The target is a HIT domain-containing protein.

Target sequence: MDHWKQNRIKTAQQQQNPMVMARMRTGFAVIGDTQFLPGYCVLLPDEEYPSLEALPYQKRSDYLLDMSLIGDAILHVCKPIRVNYSIYGNTDAFLHAHIFPRYSWEPEERIPYPVWQYPKQNWTDENEQFQENKHGGLRAELTNHLHILMKDAY

Starting minibinder sequence: SEVMSQAEIVARLERVFDELERALASAEGNSPQVRRFRDAIEELAARAREAIAEGSDLAEFLLWLAERILKVLREFVAEERRRRRRS

Predicted starting complex, target first:
Amino acid sequence: MDHWKQNRIKTAQQQQNPMVMARMRTGFAVIGDTQFLPGYCVLLPDEEYPSLEALPYQKRSDYLLDMSLIGDAILHVCKPIRVNYSIYGNTDAFLHAHIFPRYSWEPEERIPYPVWQYPKQNWTDENEQFQENKHGGLRAELTNHLHILMKDAY
Amino acid sequence: SEVMSQAEIVARLERVFDELERALASAEGNSPQVRRFRDAIEELAARAREAIAEGSDLAEFLLWLAERILKVLREFVAEERRRRRRS
């Protein structure tokens, strides 16, 4: 197992998490482990917090802005119909945000429903996992545009 | 380094778009889902031509996206054929 998956936030702080695209004000934008919806990203906070509500109000506001800037980058690069934002914590019990693009070409039975209803096969299919030789260009374009957005927003 | 050349990306894009058109032709009718595939493929082709003309790194992503759409479209066509055999 890759050691950075054991503590994604700590390895991001140490500049040892290969999935990090950018350090943002409140955390780290990372490319998602699976790419069956191309452009899936995660916002990791800069430190481990148990929930969104654990952030003081100002940092919470900045975190939500950072999350939406990742969505803007996805809209620009990937041209989905929309972006879905979600914050959970049931399985990995710390604050992190998922930013999923949603596409017109998704199967008809999936288009109107939350991304979590996709069967486990989509999440675990080895051919859909992030690979540098397949998704490196996507990661680079997202990274480049996100830096432009941060310069404008901050 | 295993980075594809621009010429290799162009050649693979041409092949995958040929496959997309053939798969789309296998989908009979003009249902909303067939139209969504057609529209997505047309937009992707336009984006690919623009990325190639500009020498953009986006071309590699567009190749991967075309291959992803092809997979979903082929699954759709296969399911459509199964439904017809049962009717």

All structures and binding effects described here are computed estimates, which only experiments could confirm.

What happens if the starting binder takes four mutations at once: Glu43 to Asp in helix 2, and Glu60 to Asp, Arg68 to Tyr and Lys71 to Arg in helix 3?

Prediction: The variant underperforms badly in silico and cannot be placed reliably on the target. The starting design remains the template, the best design so far, on which each variant is built. In it, Arg68 hydrogen-bonds to the backbone of target Phe36, lies against Phe36 and Trp105, and forms a salt bridge with Glu128. Binder Lys71 pairs with target Asp125 and Glu128, while the two mutated glutamates only graze the target. Disturbing the charge pairs may matter, but no single mutation can be blamed.

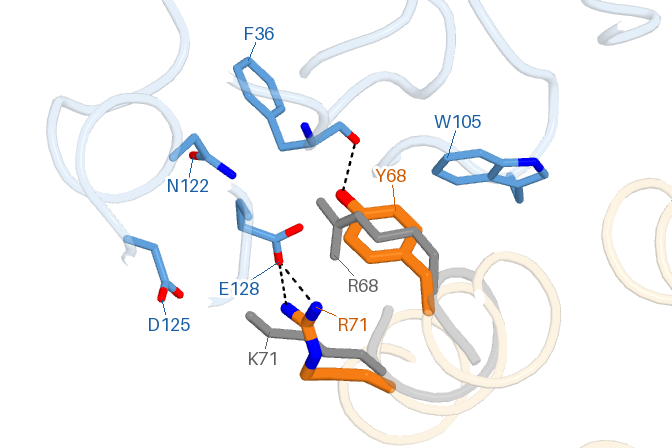
Arg68 to Tyr and Lys71 to Arg near target Phe36, Trp105, Asp125 and Glu128, with old side chains gray, new ones orange and target residues blue. Only one of the repeated predictions is pictured each time, with dashes for its possible hydrogen bonds; only those that persist from model to model count as bonds in the text.

Does it matter if Ile69, in binder helix 3, changes to its isomer Leu?

Prediction: This variant underperforms in silico, with no dependable bound model, so Ile69 stays. The isoleucine rests against target Trp105, a loop residue also touched by binder Phe37, Ala40, Leu65, Arg68 and Val72. Leucine is similarly hydrophobic but branches farther from the backbone, which suggests that shape matters in this cluster.

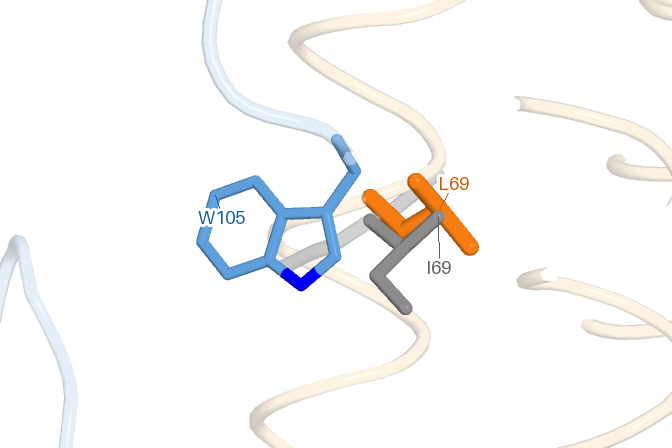
Ile69 to Leu beside target Trp105.

How does Ile69 to Leu fare together with Phe61 to Tyr, also in helix 3?

Prediction: The pair underperforms by a wide margin in silico, again without a trustworthy pose, and is dropped. In the template, Phe61 sits against target Pro38, Cys78 and Leu138, a largely nonpolar patch. The loss is larger than with Leu69 alone, perhaps because the tyrosine hydroxyl is costly to bury there.

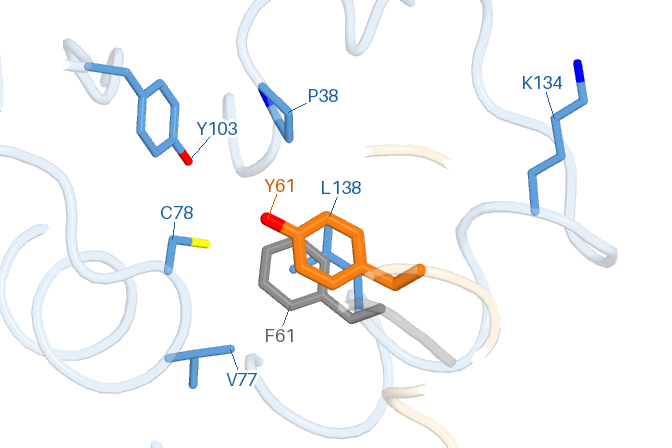
Phe61 to Tyr among target Pro38, Val77, Cys78 and Leu138.

What comes of Arg47 to Lys in helix 2, combined with Leu58 to Phe in helix 3?

Prediction: The variant performs about level with the template in silico and is not adopted. Lysine keeps the arginine's hydrogen bond to the backbone of target Val77 and its contact with Lys79, so either long, basic side chain appears to serve. Leu58 touches target Glu141, and phenylalanine also reaches Val77 and Leu138. Elsewhere, some packing is added and a repulsion between binder Asp57 and target Glu141 disappears, but binder Lys71 loses its salt bridges. Gains and losses may cancel.

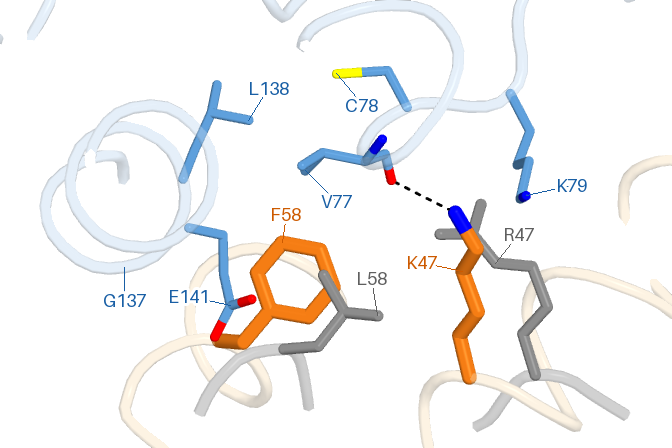
Arg47 to Lys and Leu58 to Phe near target Val77, Lys79, Leu138 and Glu141.

Where does the design stand after Phe37 to Gln in helix 2, plus Leu58 to Ile, Arg68 to Gln and Lys71 to Ile in helix 3?

Prediction: It underperforms heavily in silico, its placement is uncertain, and the template is unchanged. The mutations remove an aromatic partner of target Trp105, both positive charges that pair with Glu128, and the leucine beside Glu141. Losing nonpolar packing and charge pairing together is a plausible cause, though their shares are unknown.

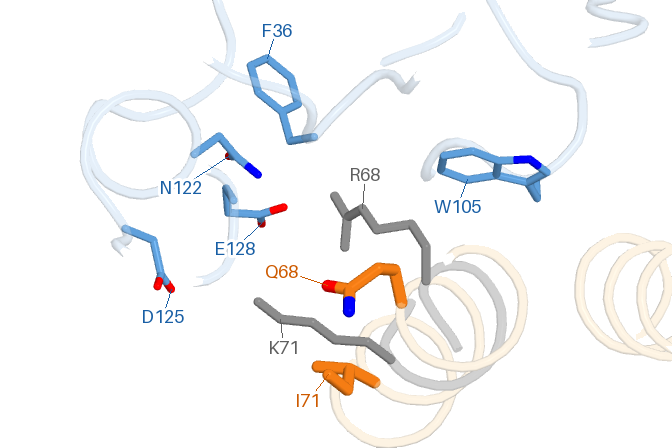
Arg68 to Gln and Lys71 to Ile near target Phe36, Trp105, Asp125 and Glu128.

What is the effect of Gln33 to Tyr in helix 2, along with Leu65 to Phe, Arg68 to Tyr and Phe76 to Tyr in helix 3?

Prediction: This variant outperforms the starting design in silico and becomes the template. Where Gln33 touched only target Glu108, Tyr33 lies along Trp105, Glu106, Pro107 and Glu108 and hydrogen-bonds to the Trp105 backbone. Binder position 65 shifts from target Trp105 to Pro38, Cys78 and Tyr103, surroundings that suit a nonpolar ring. Tyr68 keeps the hydrogen bond to the target Phe36 backbone, packs against Pro38 and Trp105, and replaces the Glu128 salt bridge with a hydrogen bond. Binder position 76 has no stable contact before or after.

Broader aromatic packing probably helps, but the credit belongs to the set. Tyr68 also appeared in the first variant, so its value may depend on the accompanying mutations.

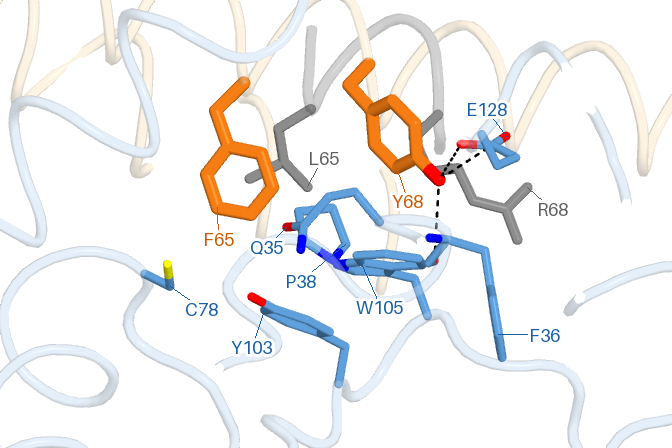
Arg68 to Tyr and Leu65 to Phe near target Phe36, Pro38, Cys78, Tyr103, Trp105 and Glu128.

How does the new template respond to Tyr68 to Asp, in helix 3?

Prediction: In silico it underperforms sharply, leaving no credible bound arrangement, and Tyr68 is retained. Aspartate is probably too short to reach the target Phe36 backbone or cover Pro38 and Trp105. It also brings a negative charge toward Glu128, which arginine and tyrosine could each engage favorably.

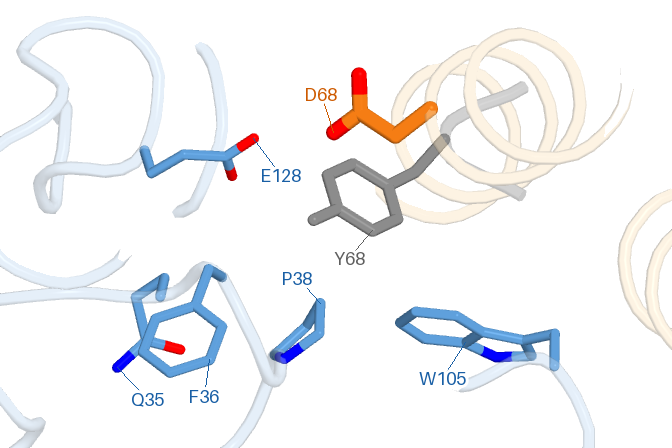
Tyr68 to Asp near target Phe36, Pro38, Trp105 and Glu128.

What does a charge reversal, Glu79 to Arg in binder helix 3, do?

Prediction: The mutation outperforms the template in silico and is carried forward. Neither side chain makes a steady contact with the target, so the contacts do not explain the gain. Longer-range attraction to acidic target residues, or an effect on the binder's own helix, is possible.

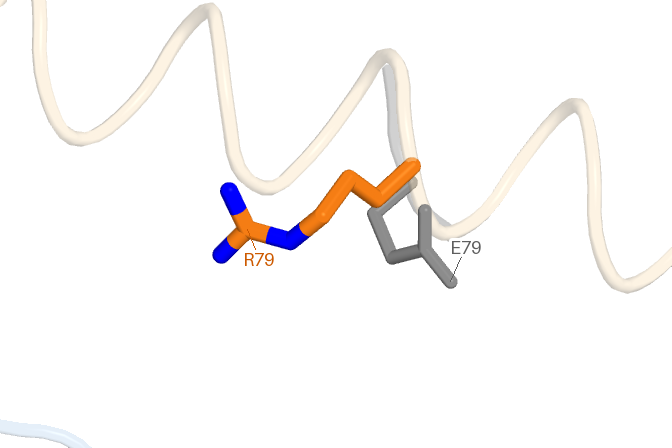
Glu79 to Arg, with no target residue close enough to be drawn.

Suppose two arginines in binder helix 2 change, Arg36 to Val and Arg47 to His. What follows?

Prediction: The result underperforms the template by far in silico, and both arginines stay. Arg36 hydrogen-bonds to the backbone of target Ser104 and forms a salt bridge with Glu108. Valine touches Ser104 and Trp105 but can make neither polar interaction. His47 loses the hydrogen bond to the target Val77 backbone and all steady contact. Unlike the earlier lysine, it may be too short to span the gap.

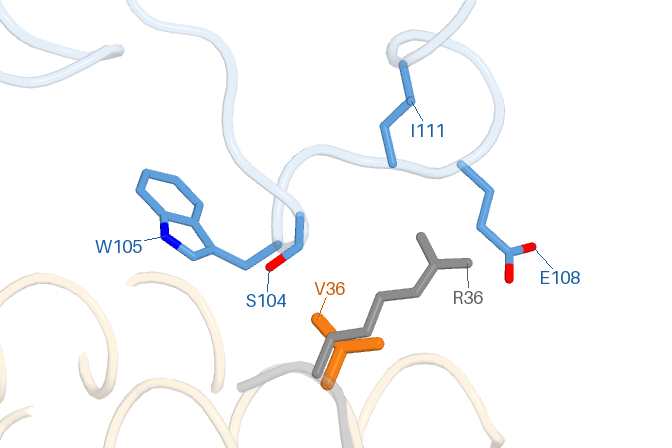
Arg36 to Val near target Ser104, Trp105, Glu108 and Ile111.

What about Phe37 to Trp in helix 2, with Leu58 to Ala, Phe61 to Trp and Lys71 to Glu in helix 3?

Prediction: This combination underperforms severely in silico and is set aside. Trp37 still meets target Trp105, but binder Tyr33 loses its packing and hydrogen bond there, perhaps displaced by the larger ring. Glu71 gives up the salt bridge to target Glu128 and matches its charge. Ala58 only brushes target Glu141, while Trp61 keeps the contacts with Val77, Leu138 and Glu141 and adds Gly137. A new salt bridge from binder Arg79 to target Glu109 does not rescue the variant.

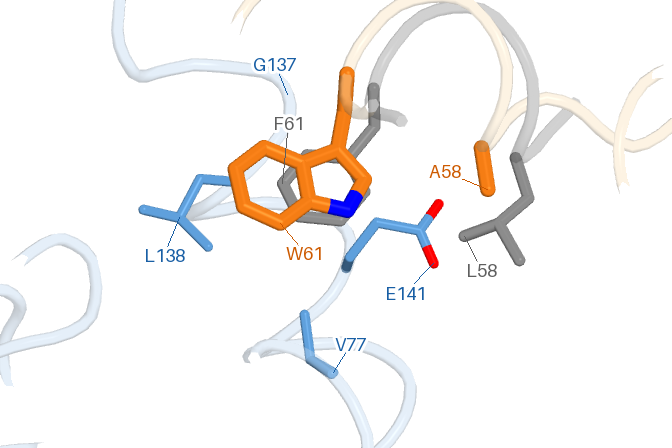
Phe61 to Trp and Leu58 to Ala near target Val77, Gly137, Leu138 and Glu141.

How do two tyrosines fare, Glu43 to Tyr in helix 2 and Phe65 to Tyr in helix 3?

Prediction: They underperform greatly in silico, with no convincing pose, and neither is kept. Glu43 only skims target Lys79, whereas Phe65 nestles against Pro38, Cys78 and Tyr103. An added hydroxyl might find neither room nor a partner there, although the bulkier residue 43 could also be responsible.

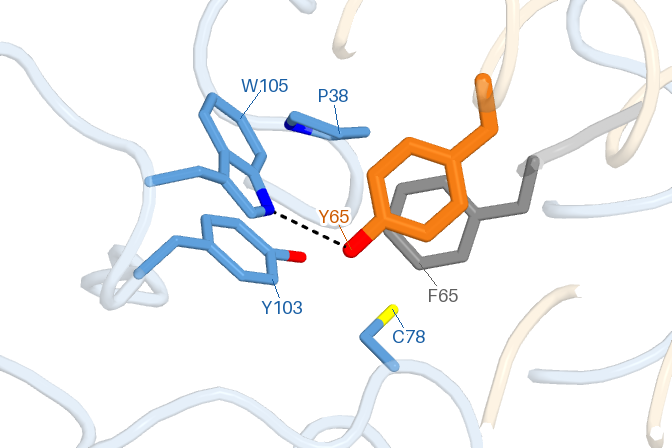
Phe65 to Tyr among target Pro38, Cys78, Tyr103 and Trp105.

What if Phe61 to Trp in helix 3 is paired with Arg47 to Val in helix 2?

Prediction: A large deficit results: the variant underperforms in silico, lacks a reliable pose and is discarded. Valine cannot supply the arginine's side-chain hydrogen bond to the target Val77 backbone, echoing the loss with histidine. Tryptophan has already been modelled against target Val77, Leu138 and Glu141, so Val47 is the likelier cause, though it is not tested alone.

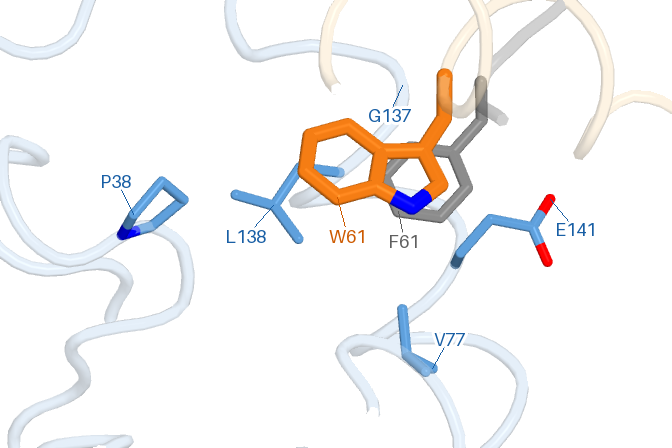
Phe61 to Trp near target Pro38, Val77, Gly137, Leu138 and Glu141.

What is the outcome of Phe37 to Leu in helix 2 and Ile69 to Trp in helix 3?

Prediction: The variant underperforms markedly in silico and finds no well-defined position, so the template stands. Both original residues pack against target Trp105. Shrinking one and enlarging the other keeps the cluster hydrophobic but probably spoils its shape, consistent with the earlier sensitivity of binder position 69.

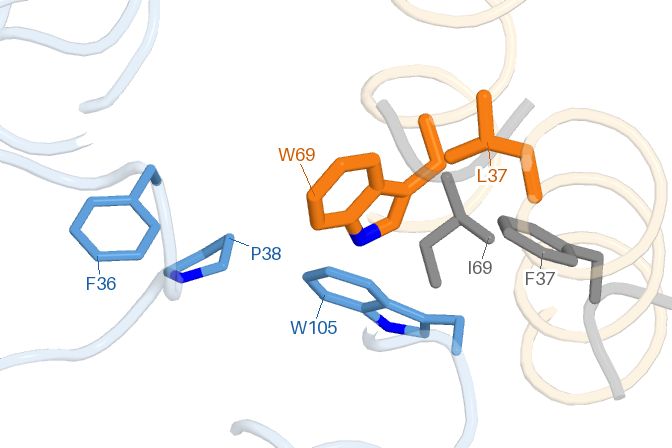
Ile69 to Trp and Phe37 to Leu near target Phe36, Pro38 and Trp105.

How does the binder do with Val34 to Leu in helix 2 and Leu58 to Ala in helix 3?

Prediction: It outperforms the template by a wide margin in silico, and both mutations are carried forward. Residue 34 has no lasting target contact in either form, and Ala58 nearly withdraws from target Glu141. Elsewhere, binder Tyr33 gains a hydrogen bond to the target Glu106 backbone, and binder Phe61 adds contact with Gly137. The direct contacts explain little of so large a gain. Both new residues favor helices and may help the binder settle, but their effects are not separated.

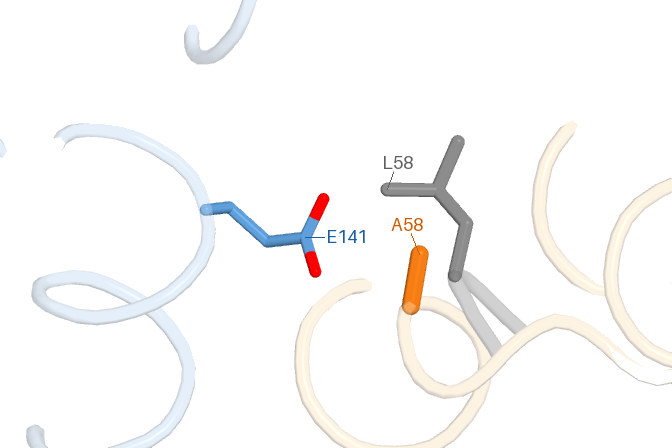
Leu58 to Ala beside target Glu141.

What changes with Phe61 to Trp and Trp64 to His, both in helix 3?

Prediction: The variant roughly matches the template in silico and does not replace it. Trp61 covers the same target residues as phenylalanine: Val77, Gly137, Leu138 and Glu141. Trp64 packs against target Pro38 and His135 and hydrogen-bonds to the Lys134 backbone, while histidine instead touches Lys134 and bonds to the Asn133 backbone. Binder Phe65 loses contact with target Cys78. This region seems to accept alternative rings, at least as a pair.

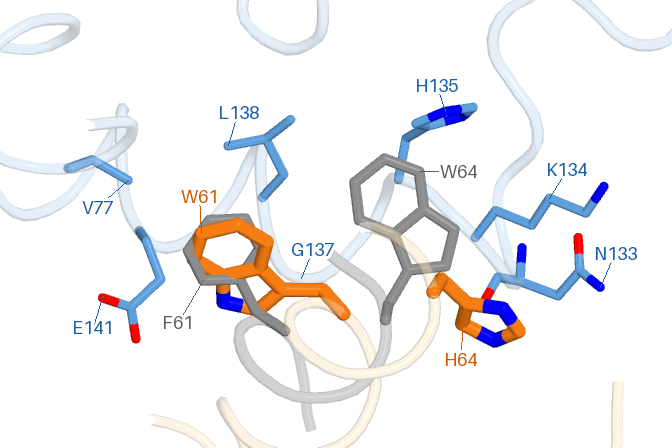
Phe61 to Trp and Trp64 to His near target Val77, Asn133, Lys134, His135 and Leu138.

And if Trp64 to His in helix 3 comes with Phe37 to Val in helix 2?

Prediction: This pairing underperforms in silico and is not kept. His64 makes the same contacts as in the previous variant. Val37 still touches target Trp105, but binder Tyr33 loses its hydrogen bond to the Glu106 backbone. The smaller valine may support this cluster less well, though His64 might also need Trp61 beside it.

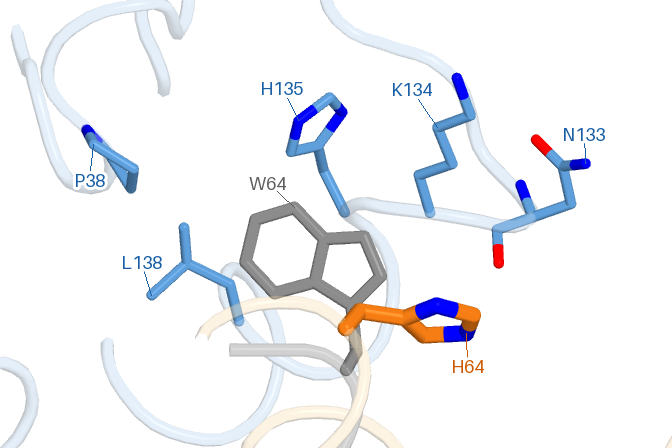
Trp64 to His near target Pro38, Asn133, Lys134 and His135.

What results from Arg36 to Tyr in helix 2, with Trp64 to Phe, Tyr68 to Arg and Arg79 to Gln in helix 3?

Prediction: The variant underperforms drastically in silico, with no secure placement, and the template holds. It replaces the arginine that bonds to the target Ser104 backbone, removes the ring NH available to the Lys134 backbone, and takes away the tyrosine covering Phe36, Pro38 and Trp105. It also drops the favorable Arg79. Arg68 is compatible with the starting design, so the cost may lie elsewhere or in the combination.

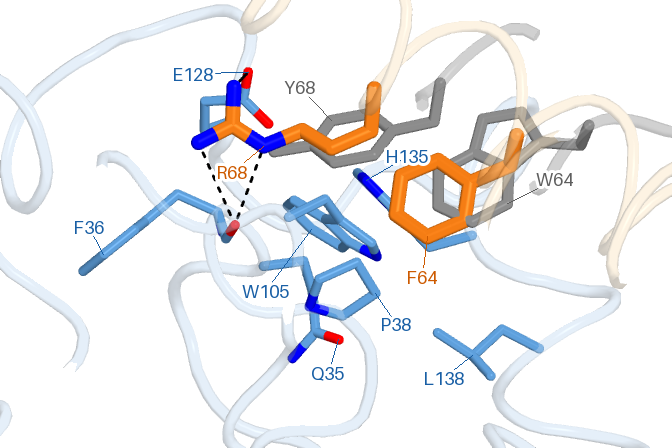
Tyr68 to Arg and Trp64 to Phe near target Phe36, Pro38, Trp105, Glu128 and His135.

The best design overall carries Gln33 to Tyr, Val34 to Leu, Leu58 to Ala, Leu65 to Phe, Arg68 to Tyr, Phe76 to Tyr and Glu79 to Arg. It far outperforms the starting design in silico, with a confidently predicted interface.

Final sequence: SEVMSQAEIVARLERVFDELERALASAEGNSPYLRRFRDAIEELAARAREAIAEGSDAAEFLLWFAEYILKVLREYVARERRRRRRS

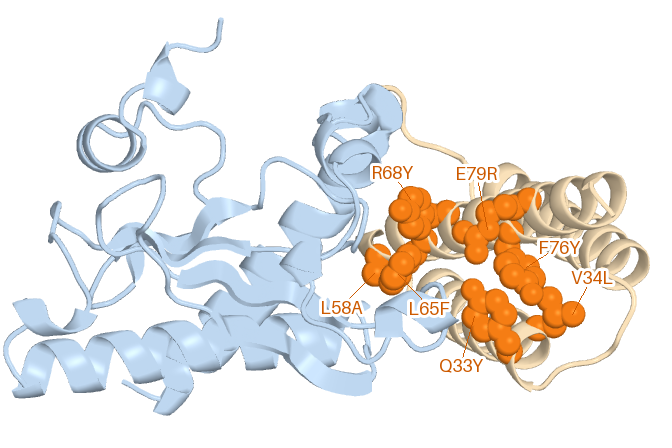
The final complex, with the target pale blue, the binder pale orange and side chains that differ from the start shown as orange spheres.

For this target, the predictions favor a closely fitted cluster around Trp105, built from binder Tyr33, Phe37, Phe65, Tyr68, Ile69 and Val72. Phe65 also reaches target Pro38, Cys78 and Tyr103. Nearby, binder positions 61 and 64 suit rings: Phe or Trp against target Val77 and Leu138, and a hydrogen-bond donor near Lys134. Long donors at binder positions 36 and 47 reach the target backbone at Ser104 and Val77, while Tyr68 and Lys71 complement target Glu128. Leu34 with Ala58, and Arg79, are favored despite little direct contact.

The predictions argue against an acidic residue at binder position 68 and against replacing Ile69, even with leucine. On the weaker evidence of combined mutations, they also discourage replacing Phe37, adding hydroxyls at 61 or 65, shortening 36 or 47, and removing the positive charge at 71.